Mutating a minibinder against a Bacteroidales single-stranded DNA-binding protein

The target is single-stranded DNA-binding protein from Bacteroidales, with the sequence: MDRSFNRIELRGNAGQDARIMQVGDNTVARFSIATNETYKDRSGNLKEETTWHSVTAWSGKGMPDFSRICKGSCVYVLGRLRQNRYTAANGEERTFYEVLATRVKIEEPEMT

The starting binder is: QSFIELIKEFVAAEDSKEVIKLAKELLEEAKKDGASKEDISAFYEAINFVMDSNPDPEFRATLSRVRDFAQQLLNQ

In silico complex, binder last:
Amino acid sequence: MDRSFNRIELRGNAGQDARIMQVGDNTVARFSIATNETYKDRSGNLKEETTWHSVTAWSGKGMPDFSRICKGSCVYVLGRLRQNRYTAANGEERTFYEVLATRVKIEEPEMT
Amino acid sequence: QSFIELIKEFVAAEDSKEVIKLAKELLEEAKKDGASKEDISAFYEAINFVMDSNPDPEFRATLSRVRDFAQQLLNQ
């Protein structure tokens, strides 16, 4: 019985236009989205934290035209956290994380 | 396994060692008579796409050499 979960759900704004490439009949897009969170620190002061998320999305059933993702676009993403590994020049193993999207929705501005 | 499917694996790979292995495999396949200029051009663009995601200088230098060979094949 498989009890593990790997699911990431994000809603935020694209930091720049999606980088898009055609591979055969498929399209792949890479973009970042910013999410903002407000919290109070130990002194009671309001702080804002912005987190940047790297997203990779492949075309497929239910996926939008990724060329519509422009800087500032409001984007909803459901996907999985993926670890990417590389060996730095000094031999050190390094990682970075991205979201591999299983759903992407480009949200329309209210009253459009 | 088709050339396009190898490109998809190359773009999707999560490990820089696997990326480099696939890039070299794709170059060897491109030297054979089984890859069209359209396919080799797609490989060239995929190399750029992958390089832009990884800042490591040695990784980028390796892929740049593969890209140069792909360009030579396109110029034939």
């Amino acid at each position: 019985m498989d009890r593990s979960f790997n699911r990431i759900e994000l809603r935020g704004n694209a930091g720049q236009d999606a980088r898009i490439m055609q591979v055969g009949d498929n399209t792949v897009a890479r973009f970042s989205i910013a999410t903002n969170e407000t919290y109070k620190d130990r002194s009671g002061n309001l702080k804002e934290e912005t987190t940047w998320h790297s997203v990779t999305a492949w075309s497929g059933k239910g996926m939008p035209d990724f060329s519509r993702i422009c800087k500032g676009s409001c984007v909803y993403v459901l996907g999985r956290l993926r670890q990417n590994r590389y060996t730095a020049a000094n031999g050190e193993e390094r990682t970075f994380y991205e979201v591999l999207a299983t759903r992407v929705k480009i949200e329309e501005p209210e009253m459009t | 396994q088709s050339f396009i499917e190898l490109i998809k694996e190359f773009v999707a790979a999560e490990d820089s060692k696997e990326v480099i292995k696939l890039a070299k495999e794709l170059l060897e396949e491109a030297k054979k008579d089984g890859a069209s200029k359209e396919d080799i051009s797609a490989f060239y663009e995929a190399i750029n796409f992958v390089m832009d995601s990884n800042p490591d200088p040695e990784f980028r230098a390796t892929l740049s050499r593969v890209r140069d060979f792909a360009q030579q094949l396109l110029n034939q």

All structures and binding effects here are computed by a model, not measured.

1. The binder's Ser16, in helix 2, lies against target Tyr86 and hydrogen-bonds to the backbone of Arg85 and Thr87. Does mutating serine 16 to glutamine reduce predicted binding? Yes, it does. The candidate cannot be placed reliably, perhaps because a longer side chain crowds this close approach to the target's strand.

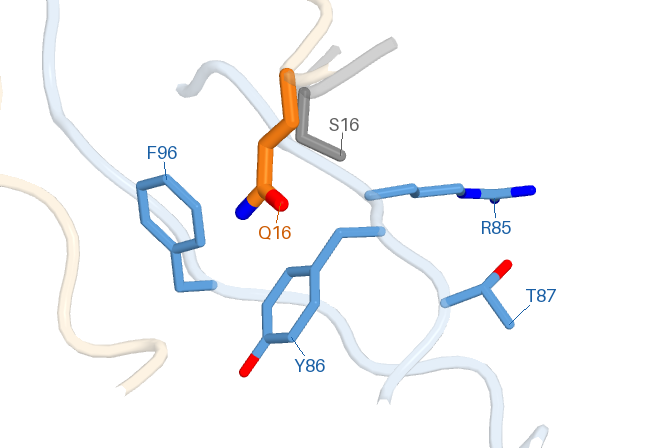
Serine 16 to glutamine near target Arg85, Tyr86 and Thr87, with the old side chain gray, the new one orange and target residues blue. Each close-up shows one of several predicted models, with close polar atoms joined by dashes; the discussion ignores those that don't recur across predictions.

2. The binder's Phe49, in helix 3, rests among target Arg19, Met21, Val28 and Arg30. Is phenylalanine 49 to tyrosine good or bad for predicted binding? Very bad. No dependable complex emerges, suggesting that this largely greasy patch cannot accommodate an added hydroxyl.

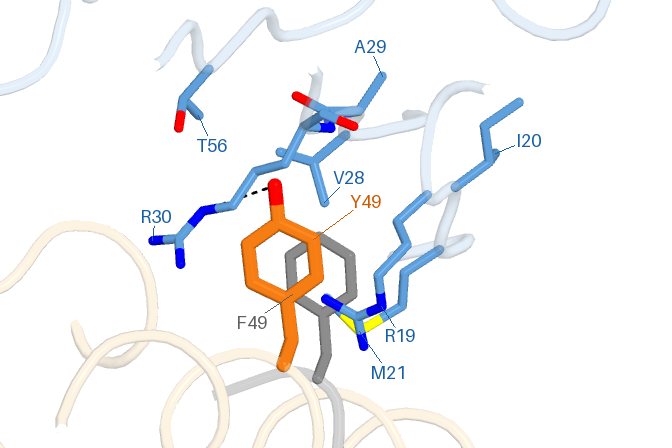
Phenylalanine 49 to tyrosine among target Arg19, Met21, Val28 and Arg30.

3. The binder's Ile4, in helix 1, touches target Val23, while its Asp52, in helix 3, forms a salt bridge with target Arg19. What follows from isoleucine 4 to tryptophan with aspartate 52 to glutamate? Predicted binding becomes much weaker, and the placement is uncertain. Both side chains grow, and either could be responsible.

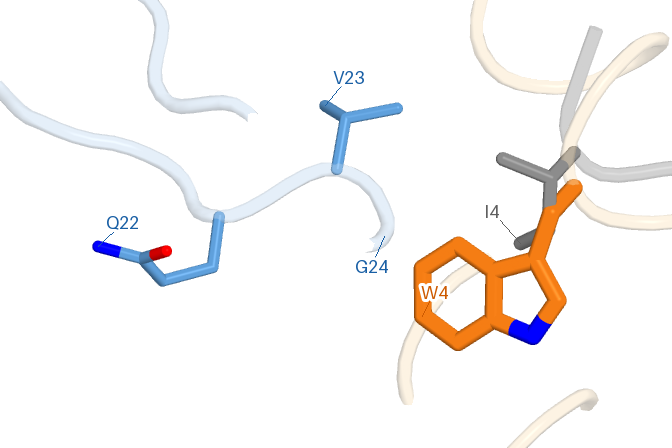
Isoleucine 4 to tryptophan beside target Gln22, Val23 and Gly24.

4. The binder's Ser53, in helix 3, hydrogen-bonds to target Arg30. Would serine 53 to tyrosine improve, impair or maintain binding? It is predicted to maintain it. The ring meets target Arg30, Phe96 and Glu98 and hydrogen-bonds to Glu98, perhaps just offsetting the lost bond. The starting binder remains the working design.

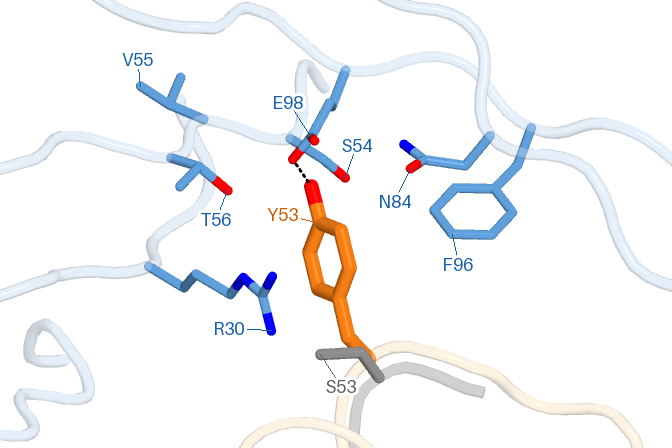
Serine 53 to tyrosine near target Arg30, Phe96 and Glu98.

5. The binder's Phe49 lays its ring across target Met21 and Val28, with Arg19 and Arg30 alongside. Does phenylalanine 49 to glutamine reduce predicted binding? Yes, sharply, leaving no trustworthy arrangement. Since tyrosine also fares badly, the site seems to favor a wholly nonpolar side chain.

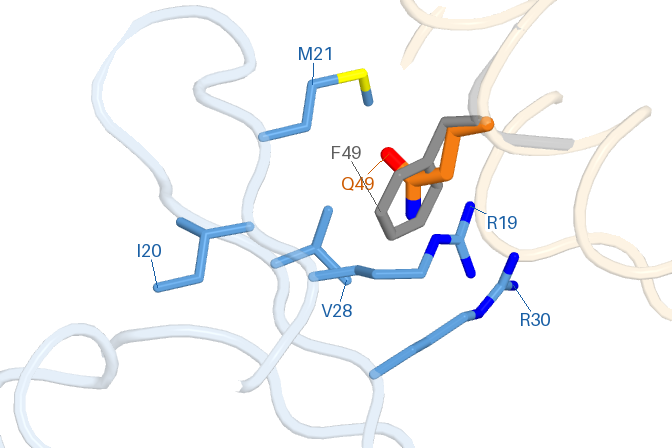
Phenylalanine 49 to glutamine, laid onto the earlier design's pose, among target Arg19, Met21, Val28 and Arg30.

6. The binder's Glu45, in helix 3, leans on target Met21. Is glutamate 45 to aspartate good or bad for predicted binding? Neither. The shorter side chain only grazes Met21, while binder Ser53 gains a hydrogen bond to target Arg19. The contact at 45 appears dispensable, and the mutation is not kept.

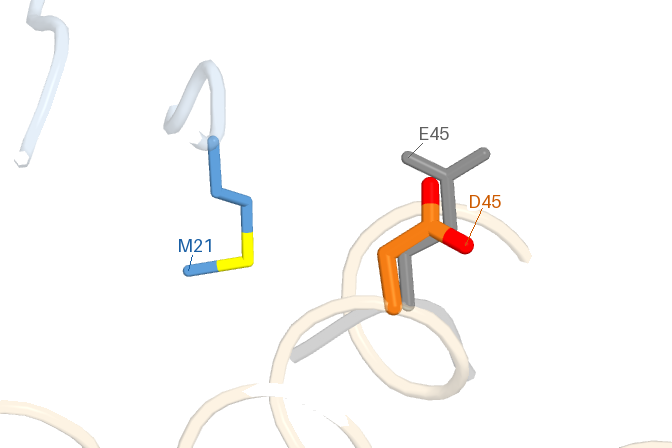
Glutamate 45 to aspartate beside target Met21.

7. The binder's Glu14, in the loop after helix 1, forms a salt bridge with target Arg82 and a backbone hydrogen bond with Arg85. What does glutamate 14 to glycine do? Predicted binding becomes much stronger, and this candidate becomes the working design. The backbone bond survives and the salt bridge goes, so the contacts alone do not explain the gain. Glycine may let the loop adopt a less strained shape.

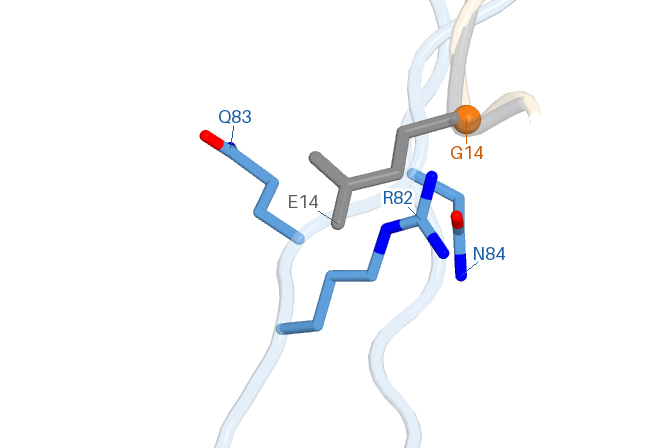
Glutamate 14 to glycine near target Arg82, Gln83 and Asn84.

8. The binder's Asp15, in the same loop, brushes target Arg85, and its Ser53 bonds to target Arg30. Would aspartate 15 to serine with serine 53 to aspartate improve, impair or maintain binding? The pair is predicted to impair it. Ser15 makes only faint contacts, and Asp53 forms salt bridges with target Arg19 and Arg30. However, binder Gly14 and Ser16 lose their backbone bonds to target Arg85, and Ser16 leaves Tyr86. These losses may outweigh the new charge pairs, though neither mutation can be singled out.

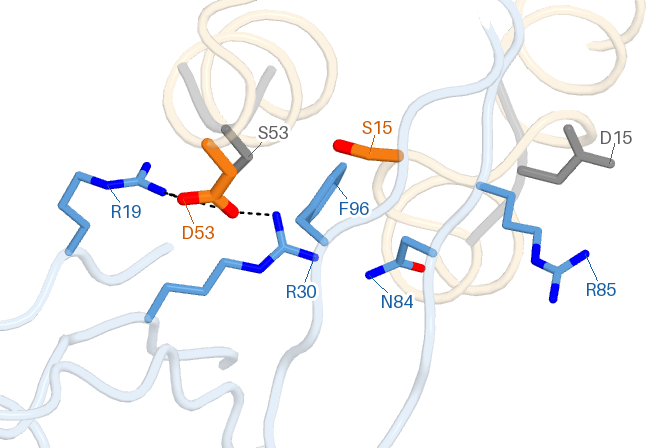
Serine 53 to aspartate and aspartate 15 to serine, with target Arg19, Arg30, Asn84, Arg85 and Phe96.

9. The binder's Lys8, in helix 1, lies along target Val23, Asn26 and Trp58, hydrogen-bonding to Asn26. Its Glu58, in helix 4, touches target Ala89. Does lysine 8 to histidine with glutamate 58 to serine reduce predicted binding? Yes, greatly, and the model finds no convincing fit. Histidine may lack lysine's flexible reach, but the two effects are not separated.

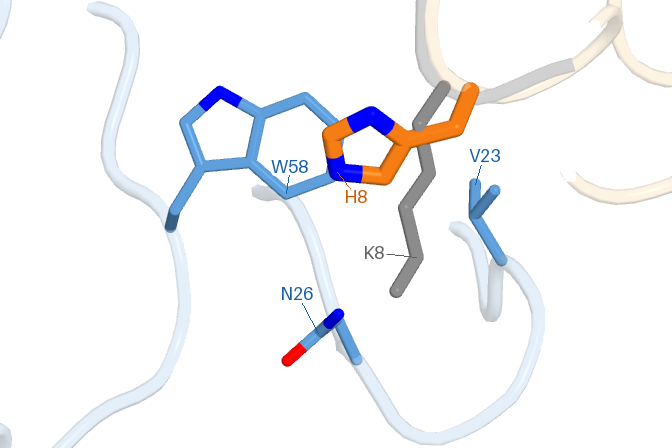
Lysine 8 to histidine near target Val23, Asn26 and Trp58.

10. The binder's Ile4 sits against target Val23, and its Asp15 skims target Arg85. Is isoleucine 4 to tyrosine with aspartate 15 to threonine good or bad for predicted binding? Very bad, with no reliable placement. As in candidate 3, an aromatic ring at 4 may be too bulky, but each time another mutation comes with it.

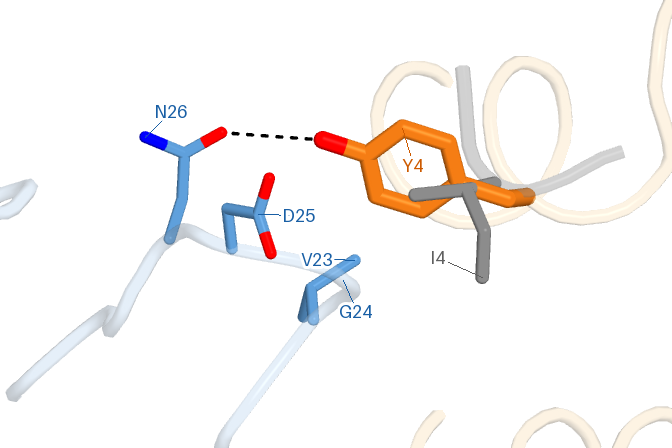
Isoleucine 4 to tyrosine beside target Val23, Gly24, Asp25 and Asn26.

11. The binder's Ala42, in helix 3, and Pro55, in the following loop, have no lasting target contact. What comes of alanine 42 to threonine with proline 55 to arginine? Predicted binding becomes stronger, and both enter the working design. Thr42 lightly touches target Met21 and Gln22, while Arg55 finds no steady partner. Binder Val11, Asp52 and Asp56 engage target Val28, Arg19 and Ala88, respectively, so the benefit may be indirect, and it could come from either mutation.

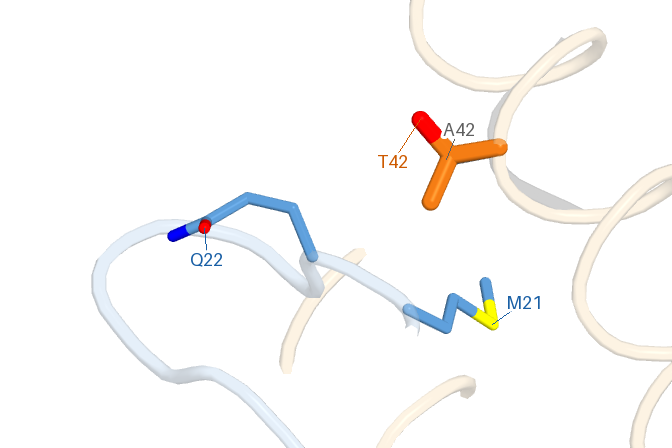
Alanine 42 to threonine near target Met21 and Gln22.

12. The binder's Phe59, in helix 4, makes no persistent contact with the target. Would phenylalanine 59 to alanine improve, impair or maintain binding? It is predicted to improve it, and the mutation is carried forward. Ala59 also stays clear, but binder Arg55 now reaches target Tyr86, and binder Pro57 meets target Ala89. Binder Gly14, Asn54 and Asp56 give up contacts with target Arg85, Tyr86 and Ala88, respectively. Removing the ring plausibly lets the neighboring loop settle differently.

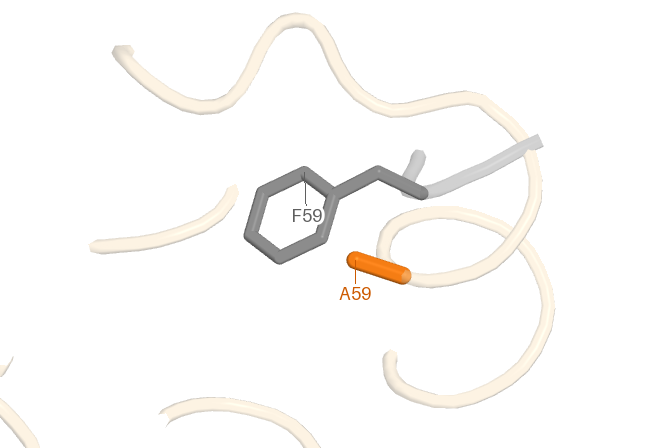
Phenylalanine 59 to alanine, with no target residue close enough to be drawn.

13. The binder's Ala12, in helix 1, hydrogen-bonds through its backbone to target Arg82. Its Asp15 now holds target Arg85 through a salt bridge and a hydrogen bond to that residue's backbone. Does alanine 12 to methionine with aspartate 15 to serine reduce predicted binding? Yes, it does. Met12 keeps the backbone bond and reaches target Trp58 and Leu100, but Ser15 only glances off Arg85. The added packing may not repay that loss.

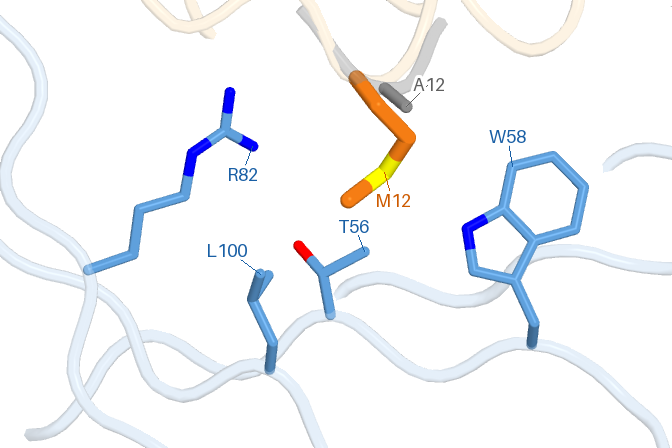
Alanine 12 to methionine near target Trp58, Arg82 and Leu100.

14. The binder's Asp15 pairs with target Arg85, while its Glu45 now scarcely reaches target Met21. Is aspartate 15 to serine with glutamate 45 to lysine good or bad for predicted binding? Neither, and the working design stands. Ser15 settles against target Asn84 and Phe96, and binder Pro57 gains target Tyr86, perhaps compensating for the salt bridge. Lys45 remains peripheral despite its reversed charge.

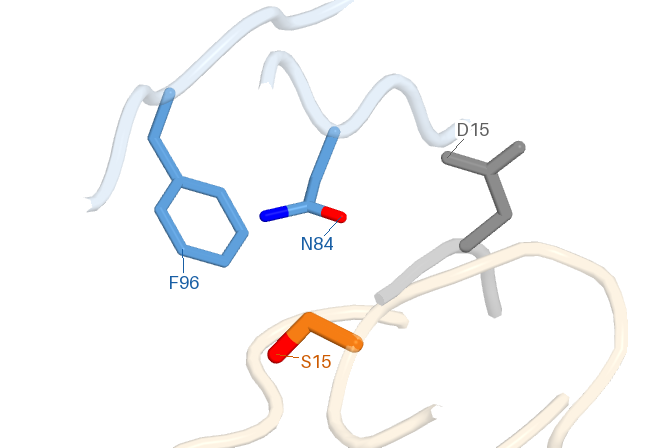
Aspartate 15 to serine near target Asn84 and Phe96, with the old binder laid onto the new pose.

15. The binder's Ala12 offers target Arg82 a backbone hydrogen bond. What does alanine 12 to methionine do alone? Predicted binding is essentially unchanged, so the mutation is left behind. Met12 again keeps that bond and touches target Trp58 and Leu100, without evident benefit. The decline in candidate 13 thus seems to arise from the combination.

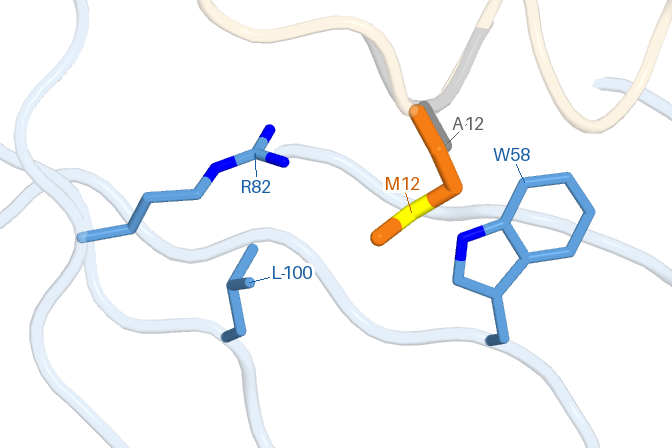
Alanine 12 to methionine beside target Trp58, Arg82 and Leu100.

16. The binder's Asp15 engages target Arg85, while its Glu58 no longer has a steady partner. Would aspartate 15 to serine with glutamate 58 to asparagine improve, impair or maintain binding? The pair is predicted to maintain it, and is not adopted. Asn58 stays off the target, Ser15 again meets target Asn84 and Phe96, and binder Phe49 and Pro57 add contacts with target Arg30 and Tyr86. The salt bridge appears replaceable when other contacts form.

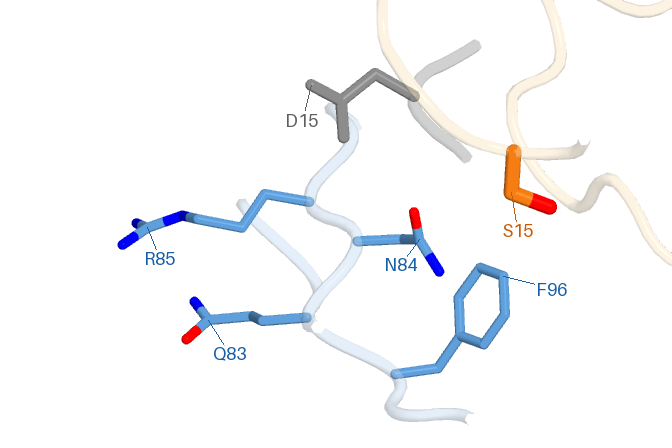
Aspartate 15 to serine near target Asn84, Arg85 and Phe96.

The best design is candidate 12, which carries glutamate 14 to glycine, alanine 42 to threonine, proline 55 to arginine and phenylalanine 59 to alanine. It has a confidently modelled interface and is predicted to bind far better than the starting binder.

Its sequence is: QSFIELIKEFVAAGDSKEVIKLAKELLEEAKKDGASKEDISTFYEAINFVMDSNRDPEARATLSRVRDFAQQLLNQ

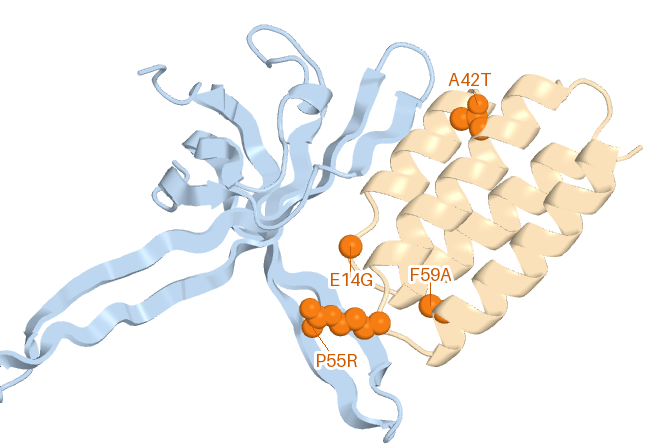
The final complex, with the target pale blue, the binder pale orange and side chains that differ from the start as orange spheres.

What does this target want from a binder? The predictions favor nonpolar cover for target Met21, Val23, Val28 and Trp58, supplied by binder Ile4, Ile7, Val11, Ala46 and Phe49, with the long Lys8 bonding to target Asn26. Alongside, binder Asp52 and Ser53 provide polar partners for target Arg19 and Arg30.

Along the target strand from Arg82 to Ala88, the predictions favor a close backbone fit, with glycine at binder position 14 and a small serine at 16. Binder Asp15 pairs with target Arg85, and binder Arg55, Asp56 and Pro57 cover target Tyr86, Thr87 and Ala89, apparently helped by a small residue at binder position 59. Binder position 45 tolerates either charge.

The predictions argue against polar groups at binder position 49, a longer side chain at 16 and, less certainly, aromatic rings at 4 or histidine at 8. Extra contacts alone, as with binder Met12 or Tyr53, bring no predicted gain.